The target was an ACB domain-containing protein from Ecdysozoa.

Target sequence: MGSAVEEAFEKSAADVRNLKSRPTDSELLEVYGLYKQATVGDNNEDAPRFLEFKAKSKWSAWKSYEGISKEEAMQKYTEKVQELVKKYGLT

Starting nanobody, numbered sequentially along the chain: DVQLQESGGGLVQAGGSLRLSCAASGSLSNFYFAGWWRQAPGKEREFVARIISLGVTFLADSVKGRFTISIDSAENTLALQMNRLKPEDTAVYYCFAKFDRSYWGQGTQVTVSS

The predicted pose of the binder on its target:
């Protein structure tokens, strides 16, 4: 049984898969990075050798949240997904 | 090598506003995240605000609703708008940016008189 923060996070993870329209690549990277920070913590993986270093890549999006606690990442993730649900609608 | 230079500090009465700026020698669009930390005398440096390269922001609870962090990519500056200042906000404010490593500015004094 998770905390209220964890439960909201899990609901948000389900909601983001059920949006009526696909969010922009930047919006998806924002929430992807938060999801990784919330579930794994800091990105300690080597940069992918075949990717140019860019703020939009999945690896870089995750790295940009370095130092944010898992709980705080869950809270921000929930907030961002709620914004996406408001913007795009939920099926 | 990145260099960060803060400006905009000073003395202000409680309830007033200040806008801090941080100029960077490297493009701020290439950072992972940047932000502001502050240190009052005798205390540890504490988080104030951060913005990641994609634009998501985080604020310390003590400043939510009063401070706003932003990047002006045209001017290549990081800004902190500080409204409704309180004596408790008195500190040296440091600009921070994370690229390949961490970079800190030299700090700017903000003093809020009651």
């Amino acid at each position: 049984m998770g905390s209220a923060v964890e439960e909201a996070f899990e609901k948000s993870a389900a909601d983001v898969r059920n949006l009526k329209s696909r969010p922009t690549d930047s919006e998806l990277l924002e929430v992807y990075g938060l999801y990784k920070q919330a579930t794994v913590g800091d990105n300690n993986e080597d940069a992918p050798r075949f990717l140019e270093f860019k703020a939009k890549s999945k690896w870089s999006a995750w790295k940009s949240y370095e130092g944010i606690s898992k709980e705080e990442a869950m809270q921000k993730y929930t907030e961002k997904v709620q914004e996406l649900v408001k913007k795009y609608g939920l099926t | 090598d990145v260099q960060l230079q803060e400006s905009g500090g000073g003395l202000v009465q409680a309830g007033g506003s200040l806008r801090l700026s941080c100029a960077a020698s490297g493009s701020l669009s290439n950072f992972y995240f940047a932000g502001w930390w502050r240190q009052a005398p005798g205390k540890e440096r504490e988080f104030v605000a951060r913005i990641i390269s994609l634009g998501v922001t985080f604020l310390a609870d003590s400043v939510k609703g009063r401070f706003t962090i932003s990047i002006d990519s045209a001017e290549n500056t990081l800004a902190l708008q500080m409204n409704r200042l309180k004596p408790e906000d008195t500190a040296v404010y440091y600009c921070f940016a994370k690229f390949d490593r961490s970079y800190w500015g030299q700090g700017t004094q903000v003093t809020v008189s009651s």

All structures and binding effects described here were computed rather than measured.

The first trial was Y32->F in the binder's CDR1, where the tyrosine lay against the target's helical residues W59, S60, K63 and S64. The verdict on this variant was that it should bind the target better. Phenylalanine kept the same neighbours. The hydroxyl had made no hydrogen bond to the target, so removing it may have eased burial of the ring. This became the running best.

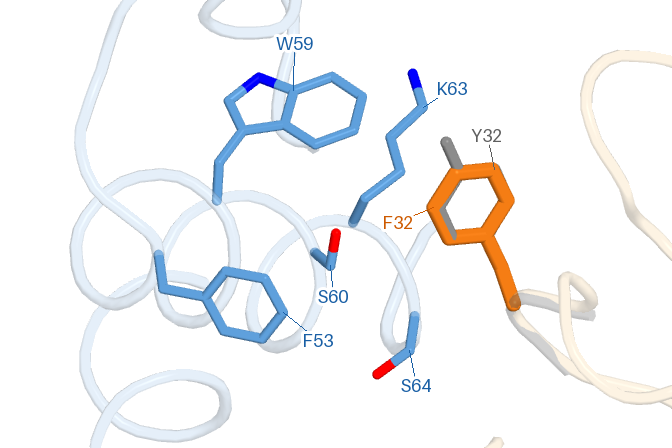
Y32->F beside target F53, W59, S60, K63 and S64, with the old side chain in gray, the new one in orange and target residues in blue. The close-ups each come from a single predicted structure, whose polar contacts are dashed; the text goes by what most predictions agree on, which may be fewer bonds.

Trial 2 enlarged that ring with F32->W, against the same stretch of target helix. Following the substitution, the complex showed greatly impaired predicted binding. Tryptophan reached target W59 and K63 but lost S60 and S64, probably because the indole was too large to settle as the phenyl ring had.

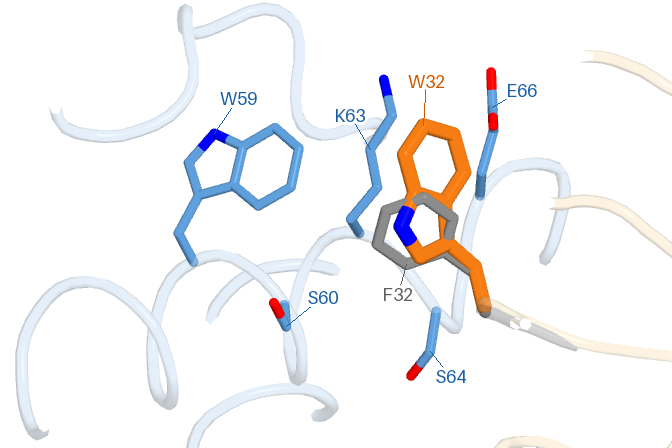
F32->W with target W59, S60, K63, S64 and E66.

Trial 3 combined F32->G/L54->I, removing the CDR1 ring and altering a CDR2 leucine that touched target L29 and E30. As a result, much of the predicted affinity was lost. The binder could not be placed reliably. Losing an entire side chain was the likelier cause, but the pair could not establish that.

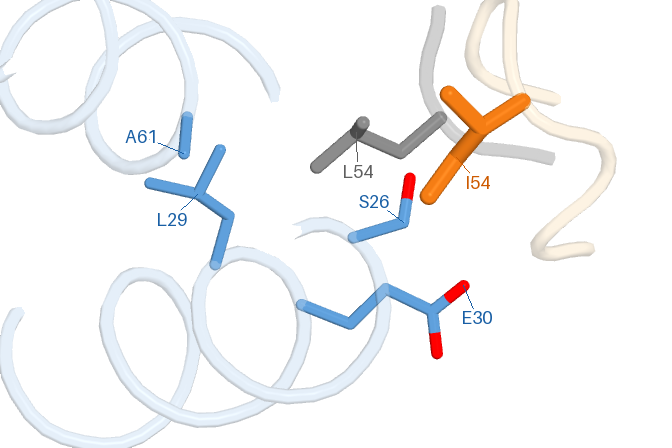
L54->I laid onto the earlier design's pose, near target S26, L29, E30 and A61.

Trial 4 made L54->F, again at the leucine resting on the target's helical L29 and E30. This variant was predicted to bind far worse. The ring kept target L29 but exchanged E30 for A61, suggesting that hydrophobicity was not enough and the site favoured leucine's shape.

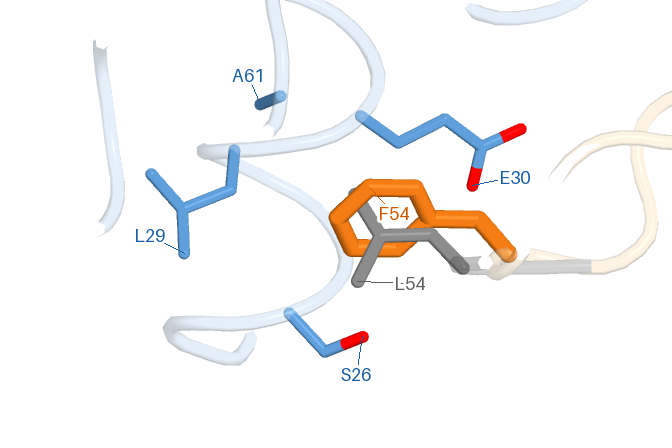
L54->F with target S26, L29, E30 and A61.

Trial 5 paired I52->T/K98->R. The binder's I52, in CDR2, sat against target S64 and Y65, while its K98, in CDR3, only grazed E66 in a target loop. Following these substitutions, the modelled complex showed improved binding. Threonine kept both contacts, and arginine formed a salt bridge with target E66, although it also approached the like charge of target K63. The salt bridge was an attractive explanation, but a smaller, more polar residue beside the target's serine could also have helped. Neither was tested alone, and both entered the running best.

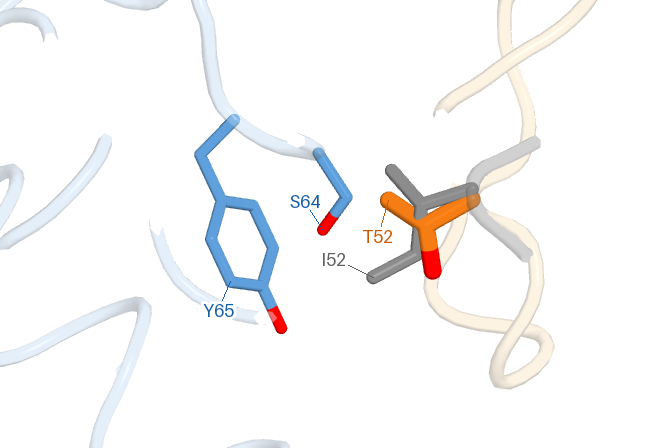
I52->T with target S64 and Y65.

Trial 6 took L54->I by itself, moving the branch point of the side chain that met target L29 and E30. Predicted affinity fell as a result. Isoleucine still touched both residues, but the binder's F33, in CDR1, lost its contact with target S64. Branching closer to the backbone may have shifted how the whole binder sat.

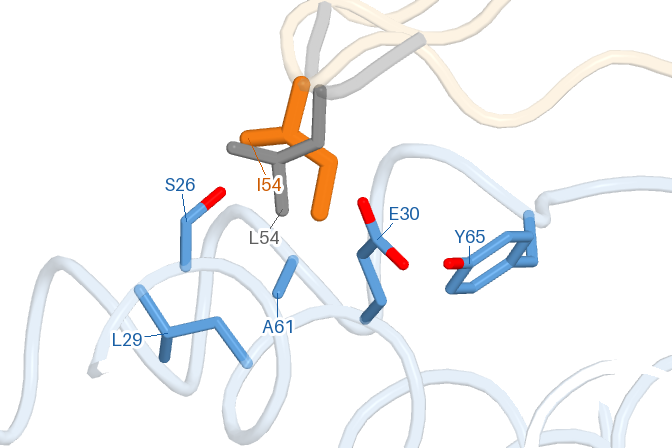
L54->I with target S26, L29, E30, A61 and Y65.

Trial 7 was R50->S in CDR2. The arginine hydrogen-bonded to the backbone of target S64 and E66 and leaned on I68 in the loop. The serine variant was expected to bind far worse, and no dependable binding geometry emerged. Serine was presumably too short to replace a guanidinium group that reached across to the target's main chain.

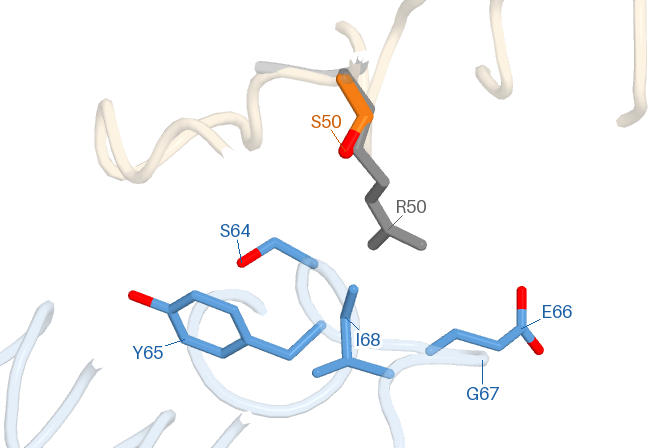
R50->S laid onto the earlier design's pose, near target S64, Y65, E66, G67 and I68.

Trial 8 made F32->L, replacing the ring that covered target W59, S60, K63 and S64. Afterwards, the complex showed essentially unchanged predicted binding. Leucine held only target S60 and K63, so a suitably shaped aliphatic group apparently sufficed. With no clear gain, the running best kept F32.

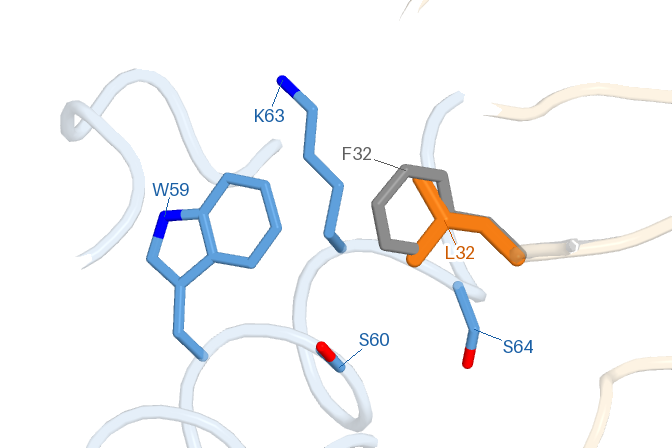
F32->L with target W59, S60, K63 and S64.

Trial 9 was V56->A, at a CDR2 valine nestled among target E30, Y65, K76 and K80. The substitution brought a large loss of predicted affinity. Alanine reached only target Y65. The valine's methyl groups had probably filled the space between the tyrosine and the aliphatic stems of the charged residues.

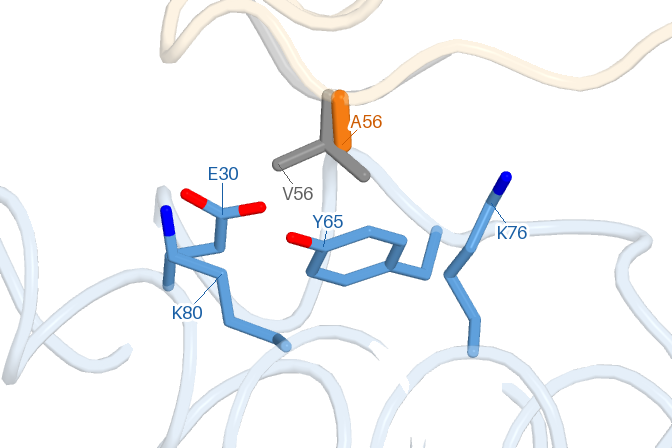
V56->A with target E30, Y65, K76 and K80.

Trial 10 combined F33->G/L54->N, changing the binder's ring on target S64 and its leucine on target L29 and E30. The prediction for this variant was much weaker binding, and its placement on the target was uncertain. Both substitutions removed hydrophobic surface, and either could have been responsible.

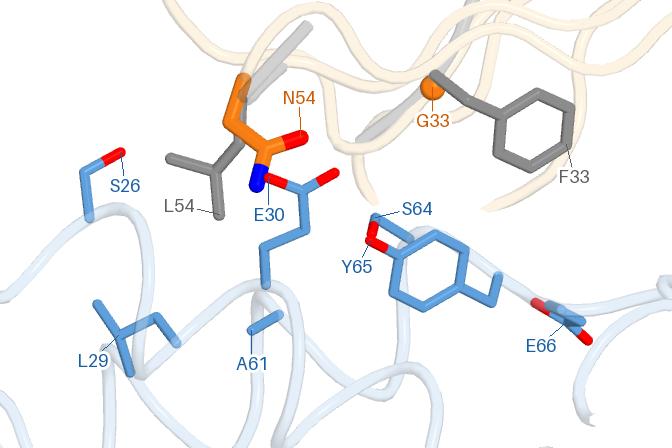
F33->G/L54->N with target S26, L29, E30, A61, S64, Y65 and E66.

Trial 11 made R50->Y/V56->L, altering the arginine bonded to the target backbone and the valine beside target E30, Y65, K76 and K80. Following this pair, modelled binding was severely impaired, with no trustworthy arrangement of the complex. Tyrosine was unlikely to reproduce arginine's hydrogen bonds, and leucine may have crowded the valine's site, but their effects could not be separated.

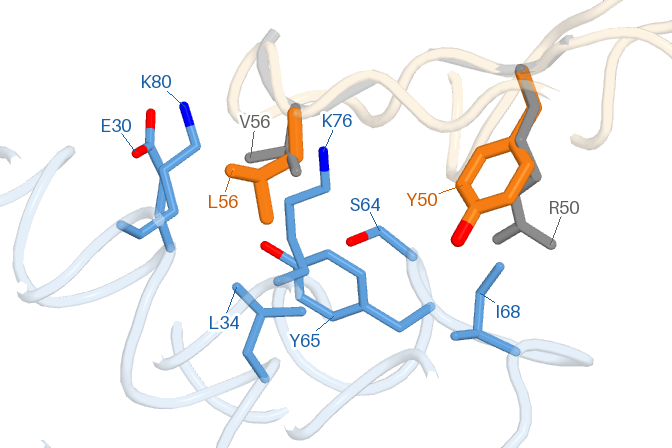
R50->Y/V56->L laid onto the earlier design's pose, near target E30, L34, S64, Y65, I68, K76 and K80.

Trial 12 joined F32->W/L54->N, at the binder's contacts with the target's W59 helix and with its L29 and E30. As a result, predicted affinity dropped steeply, and the binder's position was left unresolved. Tryptophan alone had been very costly in trial 2, so this said little about the asparagine.

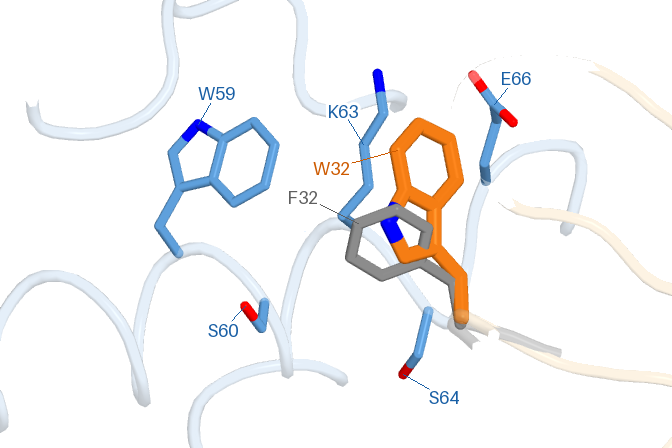
F32->W laid onto the earlier design's pose, near target W59, S60, K63, S64 and E66.

Trial 13 was L54->S, putting a small polar residue where leucine met target L29 and E30. This variant came out as a far weaker predicted binder, without a convincing docked structure. Serine presumably offered too little nonpolar surface to the target's leucine. Together with the phenylalanine and isoleucine results, this pointed to a need for both hydrophobic bulk and a particular shape.

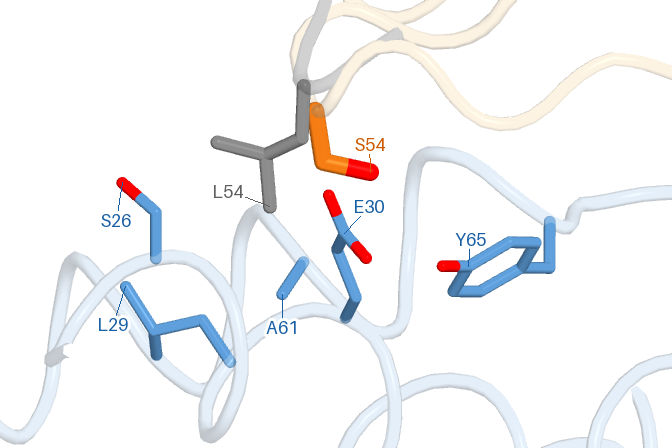
L54->S laid onto the earlier design's pose, near target S26, L29, E30, A61 and Y65.

Trial 14 paired L54->M/F58->Y, both in CDR2. The leucine touched target L29 and E30, and the phenylalanine lay among target Y65, I68, E72 and K76. After these substitutions, the complex showed sharply impaired predicted binding and could not be modelled with confidence. Both were conservative changes, so at least one site seemed to have very little tolerance.

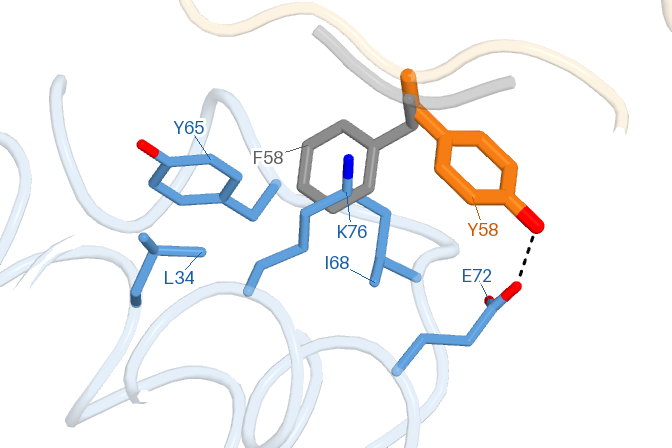
F58->Y with target L34, Y65, I68, E72 and K76.

Trial 15 made F32->I, at the ring lying along target W59, S60, K63 and S64. Predicted affinity was lost as a result. Isoleucine kept all but target S60, yet did worse than leucine, which had touched less of the helix. The contacts did not explain this well, though branching next to the backbone may have suited CDR1 poorly.

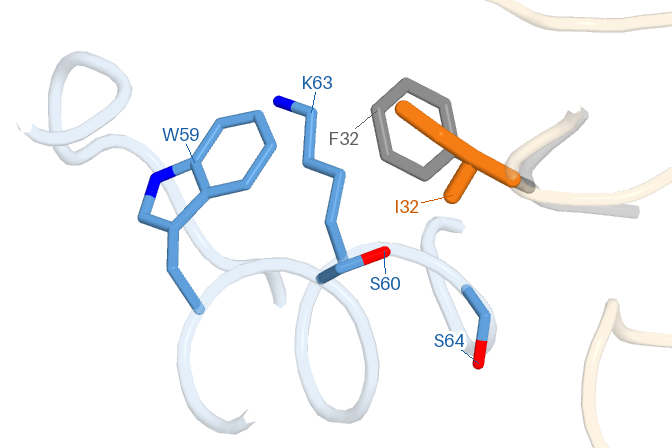
F32->I with target W59, S60, K63 and S64.

Trial 16 changed neighbouring CDR1 rings with F32->L/F33->R. The first covered the target's W59 helix, and the second touched target S64. This variant was expected to bind far worse. Leucine met target S60 and K63 as before, while arginine hydrogen-bonded to the backbone of K63 and formed a salt bridge with E66. Since F32->L alone had been neutral, the arginine was implicated, at least in this combination. Its new bonds may not have repaid the loss of the ring and the addition of positive charge near target K63 and the binder's R98.

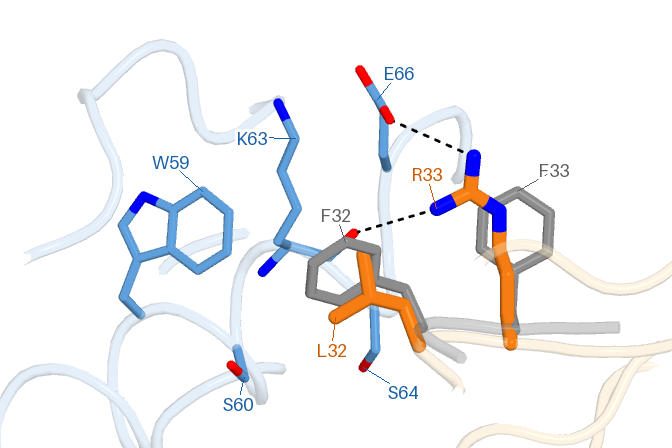
F32->L/F33->R with target W59, S60, K63, S64 and E66.

Trial 17 was F33->Y, adding a hydroxyl to the ring on target S64. Following the substitution, predicted binding was about the same. Tyrosine retained that contact and also touched and hydrogen-bonded to target E66. The bond perhaps only offset the cost of displacing water, and the running best kept F33.

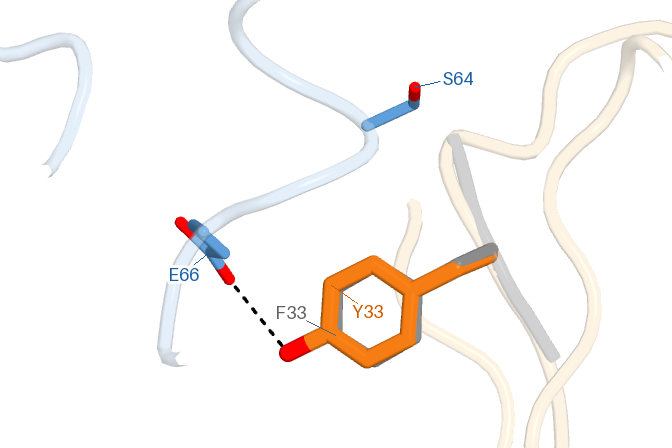
F33->Y with target S64 and E66.

Trial 18 made T57->I, at a CDR2 residue whose backbone hydrogen-bonded to target K76. Predicted affinity was neither appreciably gained nor lost. The main-chain bond survived, which probably explained why the side chain mattered so little. The substitution was not carried forward.

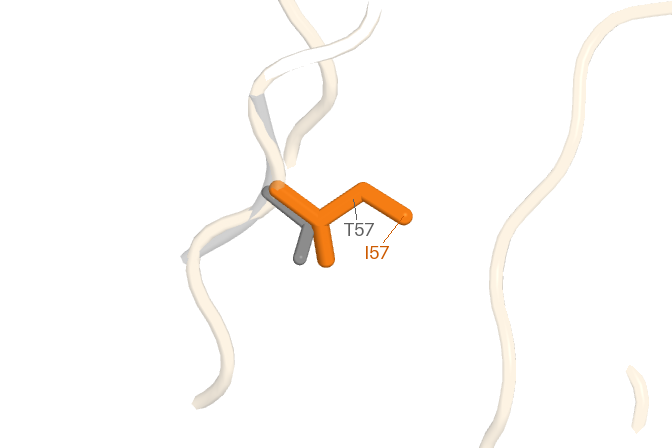
T57->I, with no target residue close enough to be drawn.

Trial 19 took F58->Y alone, at the ring enclosed by target Y65, I68, E72 and K76. This variant was predicted to bind far worse, and no reliable complex was obtained. The site may have had no room for a hydroxyl, or no partner for it once buried. This substitution was enough to account for trial 14, leaving the effect of L54->M unknown.

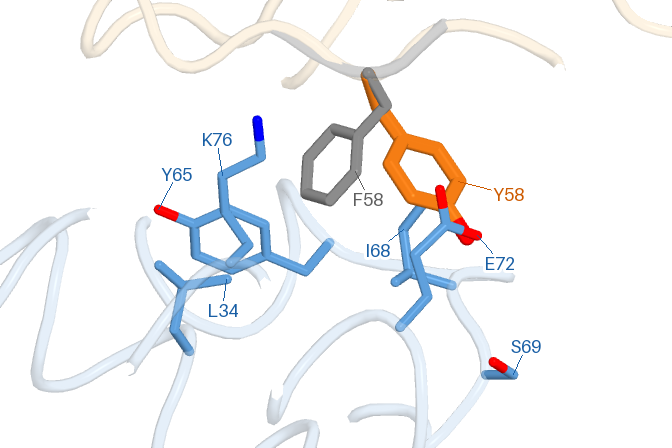
F58->Y laid onto the earlier design's pose, near target L34, Y65, I68, S69, E72 and K76.

The best design overall was the one from trial 5, carrying Y32->F/I52->T/K98->R. It was predicted to bind far better than the starting nanobody, with a confidently modelled interface.

Final sequence: DVQLQESGGGLVQAGGSLRLSCAASGSLSNFFFAGWWRQAPGKEREFVARITSLGVTFLADSVKGRFTISIDSAENTLALQMNRLKPEDTAVYYCFARFDRSYWGQGTQVTVSS

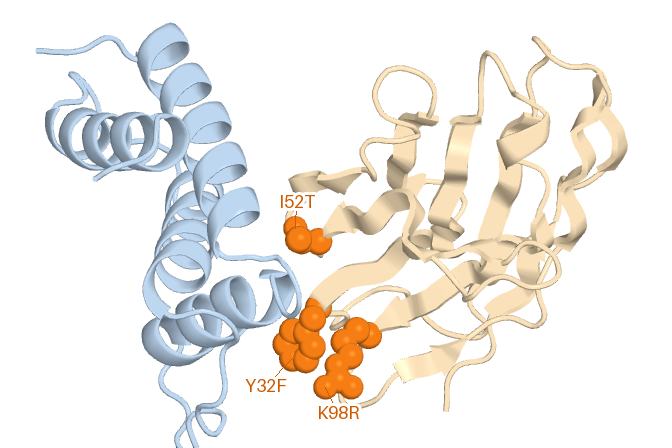
The whole final complex, with the target in pale blue, the binder in pale orange and the side chains that differ from the start as orange spheres.

For this target, the predictions favoured a closely fitted CDR2. They wanted arginine at binder position 50 to reach the backbone of target S64 and E66, leucine at 54 against target L29 and E30, valine at 56 among target E30, Y65, K76 and K80, and phenylalanine at 58 beside target Y65 and I68. Binder position 57 bonded through its backbone and accepted threonine or isoleucine.

In CDR1, the predictions favoured phenylalanine or leucine at 32, against the target's W59 helix, and an aromatic ring at 33, with or without a hydroxyl. Threonine at 52 and arginine at 98, the latter paired with target E66, were favoured together.

The changes they argued against were shortening the binder's R50 or V56, altering the size or branching of L54, adding a hydroxyl at 58, placing tyrosine, isoleucine or especially tryptophan at 32, and probably placing arginine at 33. Extra polar bonds did not reliably improve predicted binding, and they seemed worth having only when the existing hydrophobic fit was preserved.